The target was homocitrate synthase from Bacillota, possibly a single domain of it.

Target sequence: MMNQRMSAMKKRKYIVDTTLRDGEQSPSISFTRQQKIAIASLLDNAGVSQIEIGIPSESAYEKETIYQIIKNKKNAKMAVWSRLSLSDLQHCIDCQPDIIHISIPVSGIQIHSNLHKDEDWILEQLFACLELLINYRMKNISIGFEDAFRSNDAFMYKIINILLDFNIRRIRLSDTVGTATPSLCRHKFERLSVSAKPQPKFGFHGHNDLGMALANTIESLKGSCDYADTTLLGIGERTGNCDFLQLIRIARPIFNFGVSIEKAEDIQKKFLQITRL

Starting minibinder sequence: MTEAEENFLEPLEGFVRYLRNFKDKPTDSDIRIARKQAARIVRNAPPEMREEVRRYLEEVVAEFERRQ

Modelled complex:
Amino acid sequence: MMNQRMSAMKKRKYIVDTTLRDGEQSPSISFTRQQKIAIASLLDNAGVSQIEIGIPSESAYEKETIYQIIKNKKNAKMAVWSRLSLSDLQHCIDCQPDIIHISIPVSGIQIHSNLHKDEDWILEQLFACLELLINYRMKNISIGFEDAFRSNDAFMYKIINILLDFNIRRIRLSDTVGTATPSLCRHKFERLSVSAKPQPKFGFHGHNDLGMALANTIESLKGSCDYADTTLLGIGERTGNCDFLQLIRIARPIFNFGVSIEKAEDIQKKFLQITRL
Amino acid sequence: MTEAEENFLEPLEGFVRYLRNFKDKPTDSDIRIARKQAARIVRNAPPEMREEVRRYLEEVVAEFERRQ
């Protein structure tokens, strides 16, 4: 009775599992097709909102694995990941996913130093990609701001306004280099919540390079974020991501994730059995 | 209205909303992007609509330019 009343009073937050995309970018991790299918099924039954299952443009073999997972899904929204590129986006469309996630570099370092482009080029690619998506009637688009915590807010707001005028309402902010702090995360989402109208559904994707992925995720959710990116065991590129079980365990007094502690523990146990990690 | 025409009108409407909702004074860069995107929309227009779309977007972009 009391636990039911407490759960009903907590704000509902949603988990986006990225184990099969970001988690596989861990240096010592490579899942077989069979393992990916089993992990996807395990997560599909977990009560998570969304599963980001891979990058269709990575190879024909990976694209086929992704397609098989999407074909057999039951409950969760199945997402595929794309760069801001017409070629990558076409591969994603071919998989017929529930959601296409498009990652947009927004920091000066990534745009100028890594891509050797400018903000105008990013906007030109964005308009081209939006047109392609509309031509294919892709309804559920999620936009990610890569390296969002080193970017200028003005450029992000320009993109947000384009997205809102194209009726795209799912936006992820990524701490791509793992250097954000909890107060920065809280503040950034609080500012976004009062600046974007109608307000998008925000997500946070953290990395653990400073040991803060969990704390940053919790403070982002307090700030206005609706979605939290996690991986099983916190596996991921470099030092990893926000840990699925630890987020649920530690933040359950504050938020309702729709996944019980007991379920999350069982999922982690089964994941360890599938992968021998 | 055909499916192809509906699919074309959505990006046109989204772009026009973006320009008209633009909050700050446009820079030269903003105007350059607007002109490029308008030209792209005209090229992608169904042939029978293309001249009408061109005239419409010329007016919309001119309105945007005057806000600079």

All structures and binding outcomes described here are computational predictions, and none has been measured.

## Design 1: Tyr18 to Ile

Changing Tyr18 to Ile in the binder's first helix was predicted to weaken binding greatly relative to the starting design. The tyrosine had rested against the target's Phe127 and Ile162, whereas the isoleucine variant could not be placed reliably on the target. A shorter, branched side chain probably cannot span this hydrophobic surface as the ring did. The starting sequence remained the working design.

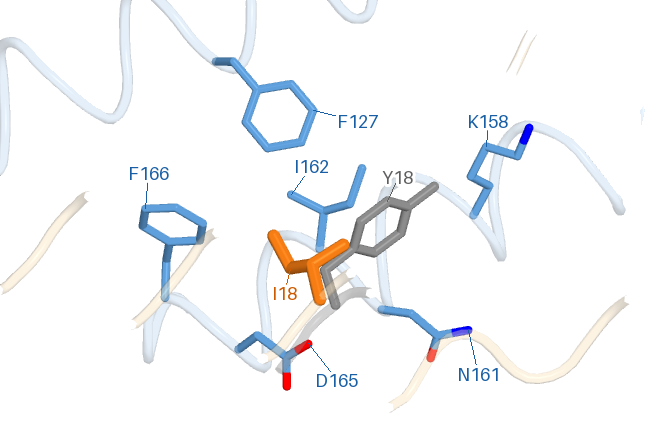
Binder Tyr18 to Ile, with the old side chain in gray, the new one in orange, and target residues including Phe127 and Ile162 in blue. Each close-up shows one of several predicted models, with close polar atoms joined by dashes; the text goes by what most predictions agree on, which may be fewer bonds.

## Design 2: Asn7 to Gln

Predicted affinity was essentially unchanged by Asn7 to Gln, also in the first helix. The asparagine only grazed the target's Ile134, Asn135 and Arg137. Glutamine, one methylene longer, hydrogen-bonded to the backbone of Asn135 and lay against Arg137. These added contacts brought no evident benefit, and the substitution was not kept.

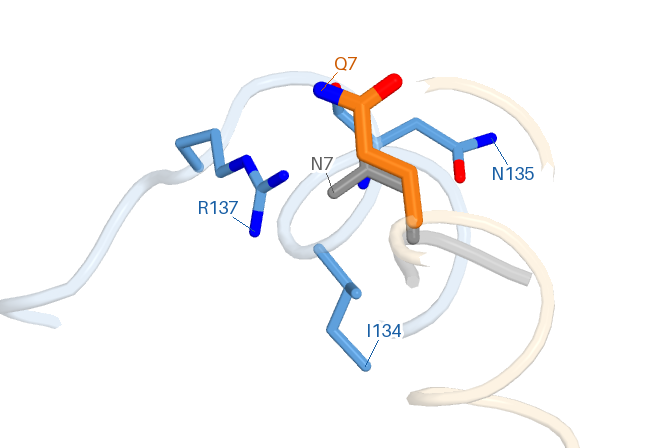
Binder Asn7 to Gln, beside target Ile134, Asn135 and Arg137.

## Design 3: Asp30 to Thr

With Asp30 to Thr in the binder's second helix, the design was far inferior to the working design by the score. The aspartate had formed a salt bridge with the target's Lys158, and no trustworthy bound model emerged with threonine. Loss of the charge pair is a plausible cause, perhaps compounded by threonine's poor fit to helices.

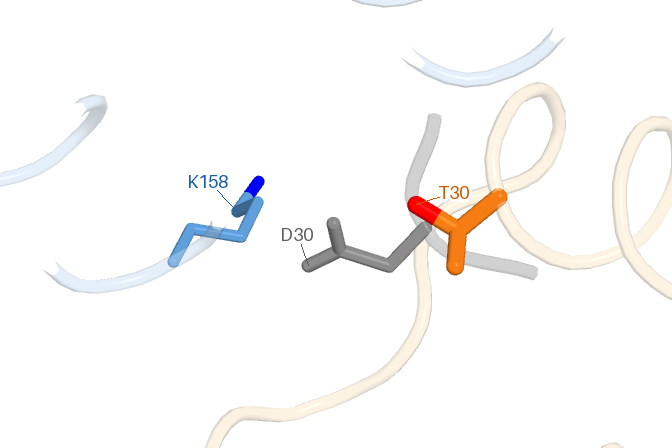
Binder Asp30 to Thr, with target Lys158.

## Design 4: Asp30 to Glu

The substitution Asp30 to Glu was expected to reduce affinity. Glutamate retained the negative charge that had paired with the target's Lys158, but the complex was too uncertain to show whether the bridge survived. Since glutamate cost less than threonine, both charge and side-chain length may matter here. The binder kept Asp30.

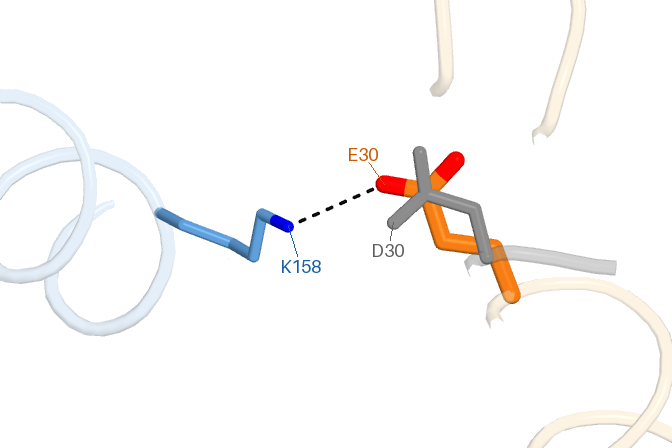
Binder Asp30 to Glu, with target Lys158.

## Design 5: Arg40 to Lys

Arg40 to Lys, in the second helix, decreased predicted affinity. The arginine had leaned on the target's Ala128 and formed a salt bridge with its Glu131. Lysine gave no dependable binding arrangement, which suggests that positive charge alone could not replace arginine's reach and broad guanidinium group.

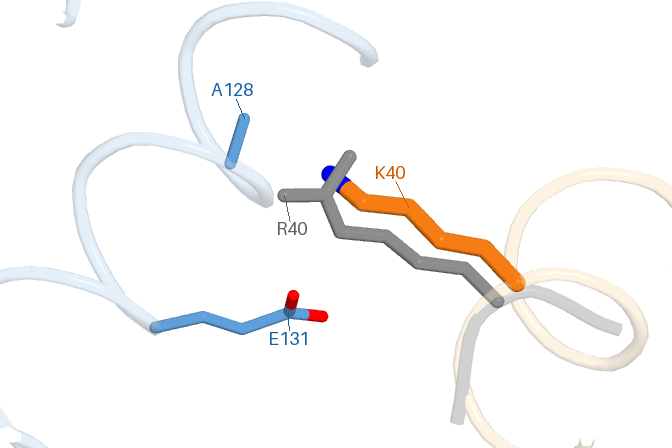
Binder Arg40 to Lys, near target Ala128 and Glu131.

## Design 6: Gly14 to Ser

In the first helix, Gly14 to Ser was predicted to strengthen binding. Glycine had made only marginal contact with the target's Asp165 and Phe166, while serine settled against Phe166. Elsewhere, binder Tyr18 gained contact with target Asp165, and binder Ile33 shifted from target Glu124 to Leu123. A small side chain probably filled space that glycine left empty, and may also have steadied the helix. This became the working design.

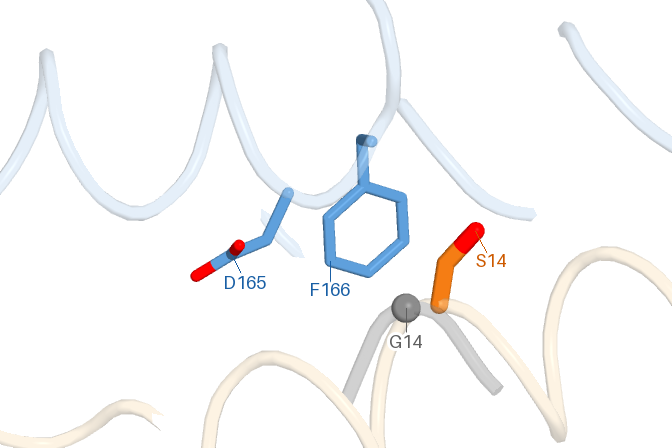
Binder Gly14 to Ser, beside target Asp165 and Phe166.

## Design 7: Asn7 to Asp

Made with Ser14 in place, Asn7 to Asp was inferior by the score. In the new working design, the asparagine lay against the target's Arg137 and hydrogen-bonded to it. Aspartate made a salt bridge there instead, so the contacts do not readily explain the loss. Another acid may have added little where the binder's Glu3 and Glu6 already paired with that arginine. Asn7 was retained.

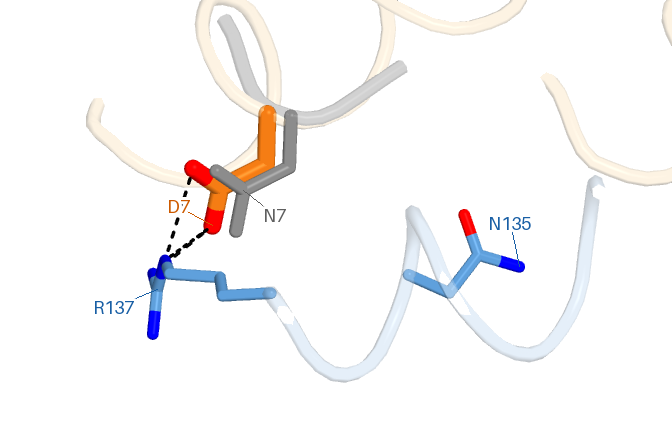
Binder Asn7 to Asp, with target Asn135 and Arg137.

## Design 8: Gln37 to Ile

Predicted affinity decreased sharply with Gln37 to Ile in the second helix. Glutamine had lain against the target's Phe127, but with isoleucine the binder's position was unresolved. Although isoleucine is more hydrophobic, its shorter shape, branched near the backbone, may fit poorly against that ring.

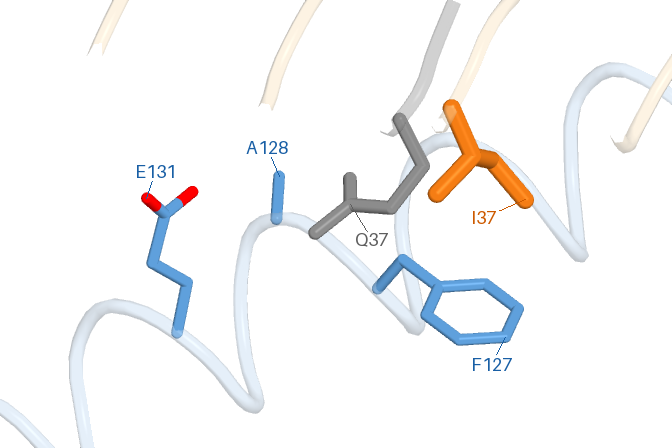
Binder Gln37 to Ile, near target Phe127, Ala128 and Glu131.

## Design 9: Gln37 to Met

Gln37 to Met was predicted to weaken binding. Like glutamine, methionine contacted the target's Phe127, while binder Ile33 moved from target Leu123 back to Glu124. An unbranched chain may explain why the loss was smaller than with isoleucine. Both nonpolar replacements fell short, however, hinting at a role for the glutamine amide that the contacts did not reveal.

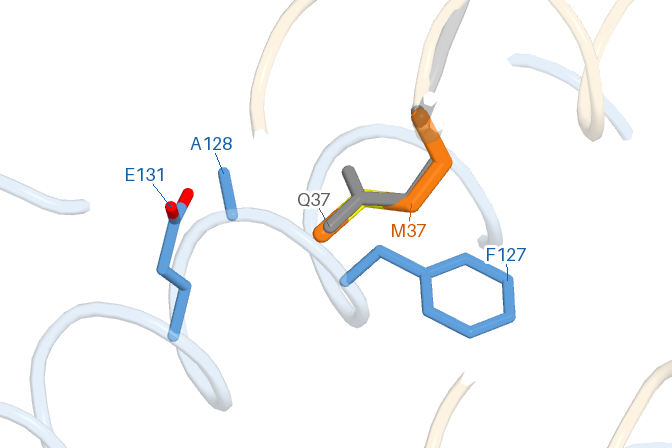
Binder Gln37 to Met, near target Phe127, Ala128 and Glu131.

## Design 10: Phe15 to Trp

The first-helix substitution Phe15 to Trp was expected to reduce affinity. In the working design the phenylalanine only brushed the target's Phe127 and Phe166, and tryptophan made fuller contact with Phe127. That gain does not account for the result, though the larger ring may have been hard to accommodate among its neighbors.

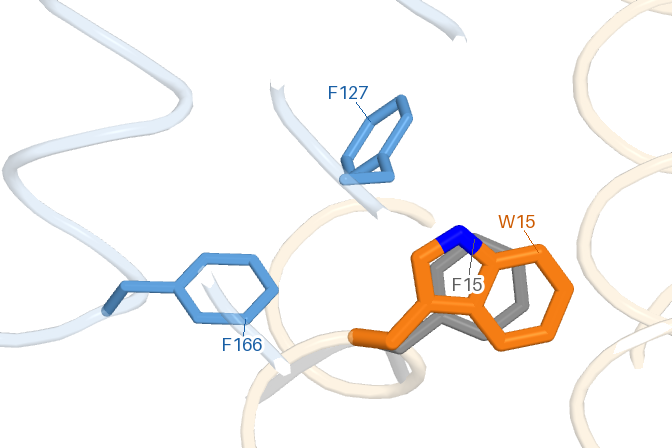
Binder Phe15 to Trp, with target Phe127 and Phe166.

## Design 11: Lys36 to Asn

A large decrease in predicted affinity followed Lys36 to Asn in the second helix. The lysine had run alongside the target's Glu124 and formed a salt bridge with it. Short, neutral asparagine could probably do neither, although its complex was too uncertain to confirm this.

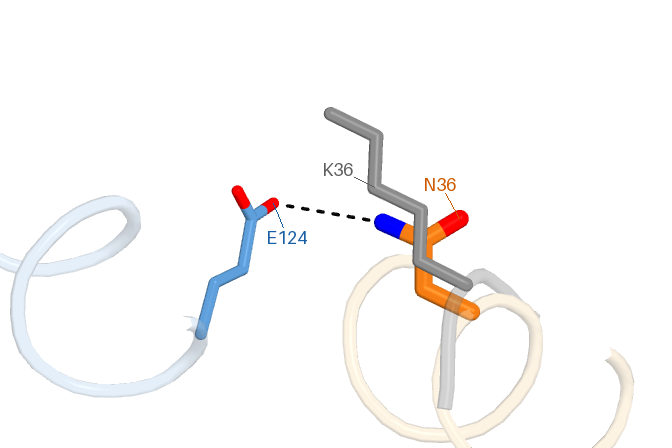
Binder Lys36 to Asn, with target Glu124.

## Design 12: Lys36 to Glu

The design carrying Lys36 to Glu was inferior to the working design by the score. In place of the salt bridge to the target's Glu124, it put two negative charges close together, and repulsion is the likely cause. The contacts leave unexplained why reversing the charge cost less than removing it.

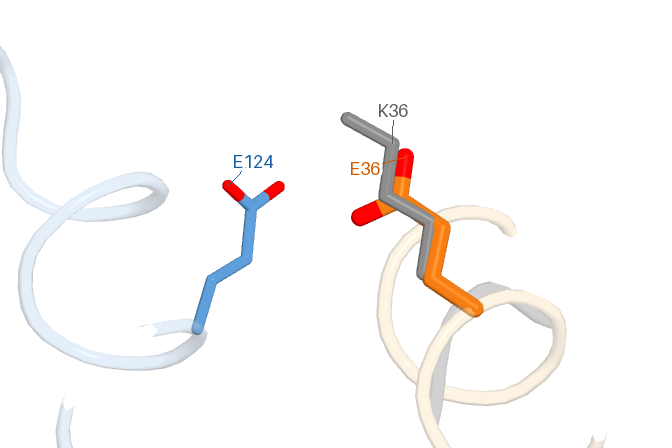
Binder Lys36 to Glu, with target Glu124.

## Design 13: Arg32 to Tyr

Changing Arg32 to Tyr in the second helix was predicted to weaken binding. Arginine had formed a salt bridge with the target's Asp120, and the tyrosine variant had no well-defined placement. A neutral aromatic ring presumably could not stand in for a positive charge beside this acid.

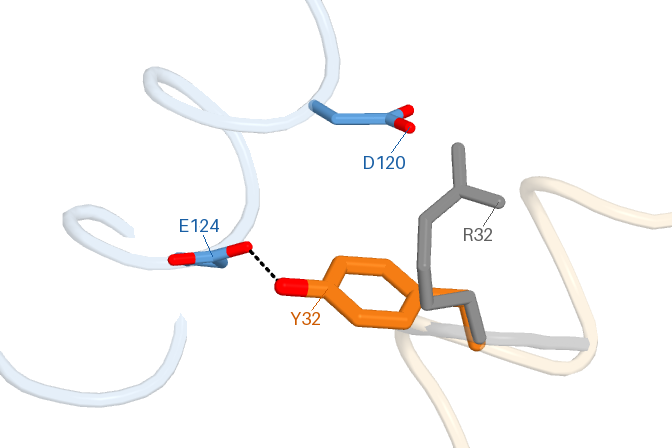
Binder Arg32 to Tyr, near target Asp120 and Glu124.

## Design 14: Lys36 to Arg

Lys36 to Arg was expected to reduce affinity greatly. Arginine could in principle preserve lysine's salt bridge with the target's Glu124, yet it yielded no reliable complex. Together with the asparagine and glutamate results, this suggests that the site suits lysine's slender shape as well as its charge. Lys36 stayed in the binder.

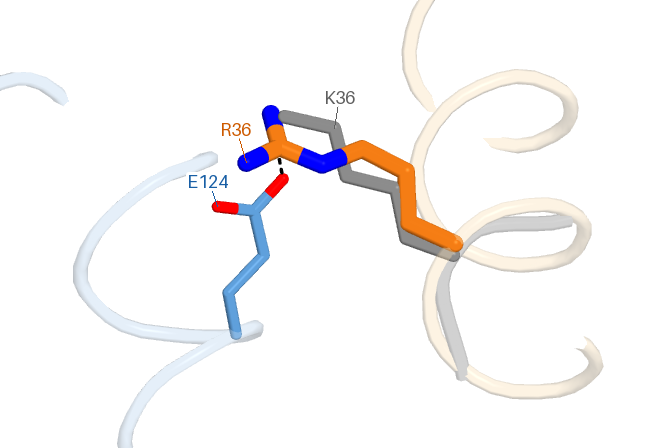
Binder Lys36 to Arg, with target Glu124.

## Design 15: Ser29 to Asn

Ser29 to Asn, early in the second helix, was far inferior by the score. The serine had hydrogen-bonded to the target's Asp120. Asparagine can also donate hydrogen bonds, but its larger amide may not fit the same geometry. Its contacts could not be modelled with confidence.

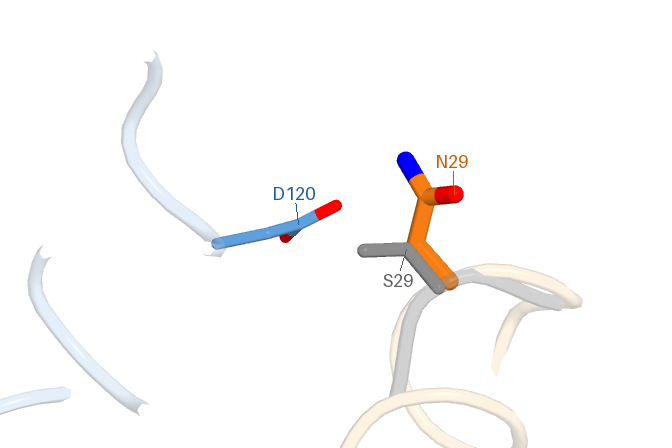
Binder Ser29 to Asn, with target Asp120.

## Design 16: Pro11 to Phe

In the first helix, Pro11 to Phe was expected to enhance affinity greatly. Proline had contacted the target's Glu131 and Ile134, and phenylalanine kept both while extending to Leu130 and Phe166. Binder Asn7 also gained packing against target Ile134 and Asn135. Binder Ile33 exchanged target Leu123 for Glu124, and binder Arg40 lost its packing against target Glu131 but kept the salt bridge. The ring probably buried hydrophobic surface that proline could not reach. Removing a proline may also have made the helix more regular, and this design could not separate the two effects. The substitution was kept.

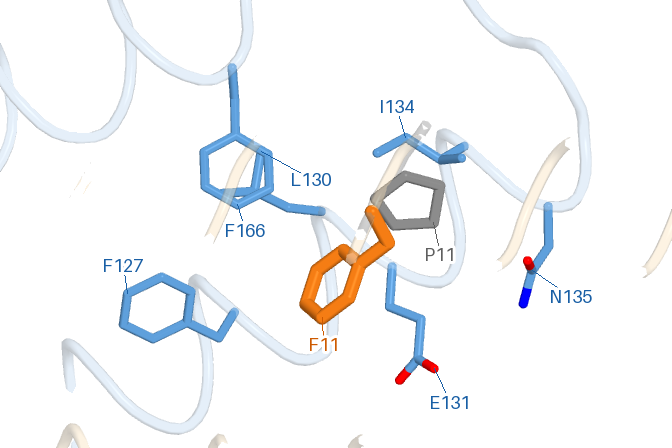
Binder Pro11 to Phe, among target residues including Leu130, Glu131, Ile134 and Phe166.

## Final design and target preferences

The best design combined Gly14 to Ser with Pro11 to Phe. It was far superior to the starting design by the score, and its interface was predicted with confidence.

Final sequence: MTEAEENFLEFLESFVRYLRNFKDKPTDSDIRIARKQAARIVRNAPPEMREEVRRYLEEVVAEFERRQ

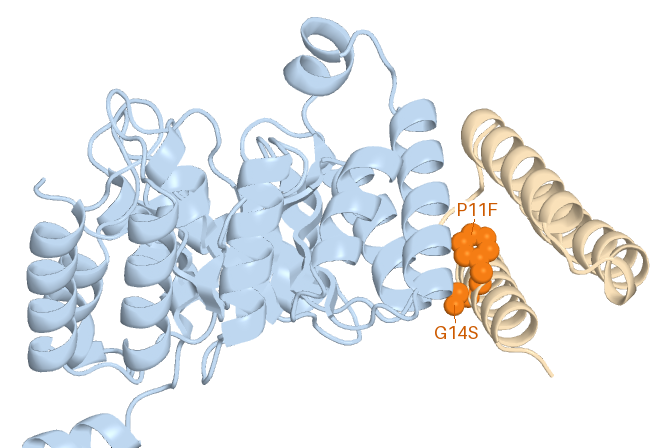
The whole final complex, with the target in pale blue, the binder in pale orange, and the changed binder side chains, Phe11 and Ser14, as orange spheres.

The predictions favor a binder that covers the target's hydrophobic patch of Phe127, Leu130, Ile134, Ile162 and Phe166. On the binder, that meant aromatic rings at Phe11 and Tyr18, a small side chain at Ser14, and Phe15 and the unbranched, polar Gln37 against target Phe127.

Around that patch, they favor closely matched polar partners: binder Ser29 and Arg32 for target Asp120, binder Asp30 for target Lys158, binder Lys36 for target Glu124, and binder Arg40 for target Glu131. A neutral amide suited binder position 7. The binder's Glu3, Glu6, Glu10, Arg17, Asn21, Lys23, Ile33 and Asn44 also made contacts but were never varied, so their preferences remain open.

The predictions argue against isoleucine at binder positions 18 and 37, methionine at 37, tryptophan at 15, asparagine at 29 and aspartate at 7. They also favor leaving the tested salt bridges as they are, since even swaps that kept the charge at positions 30, 36 and 40 decreased predicted affinity.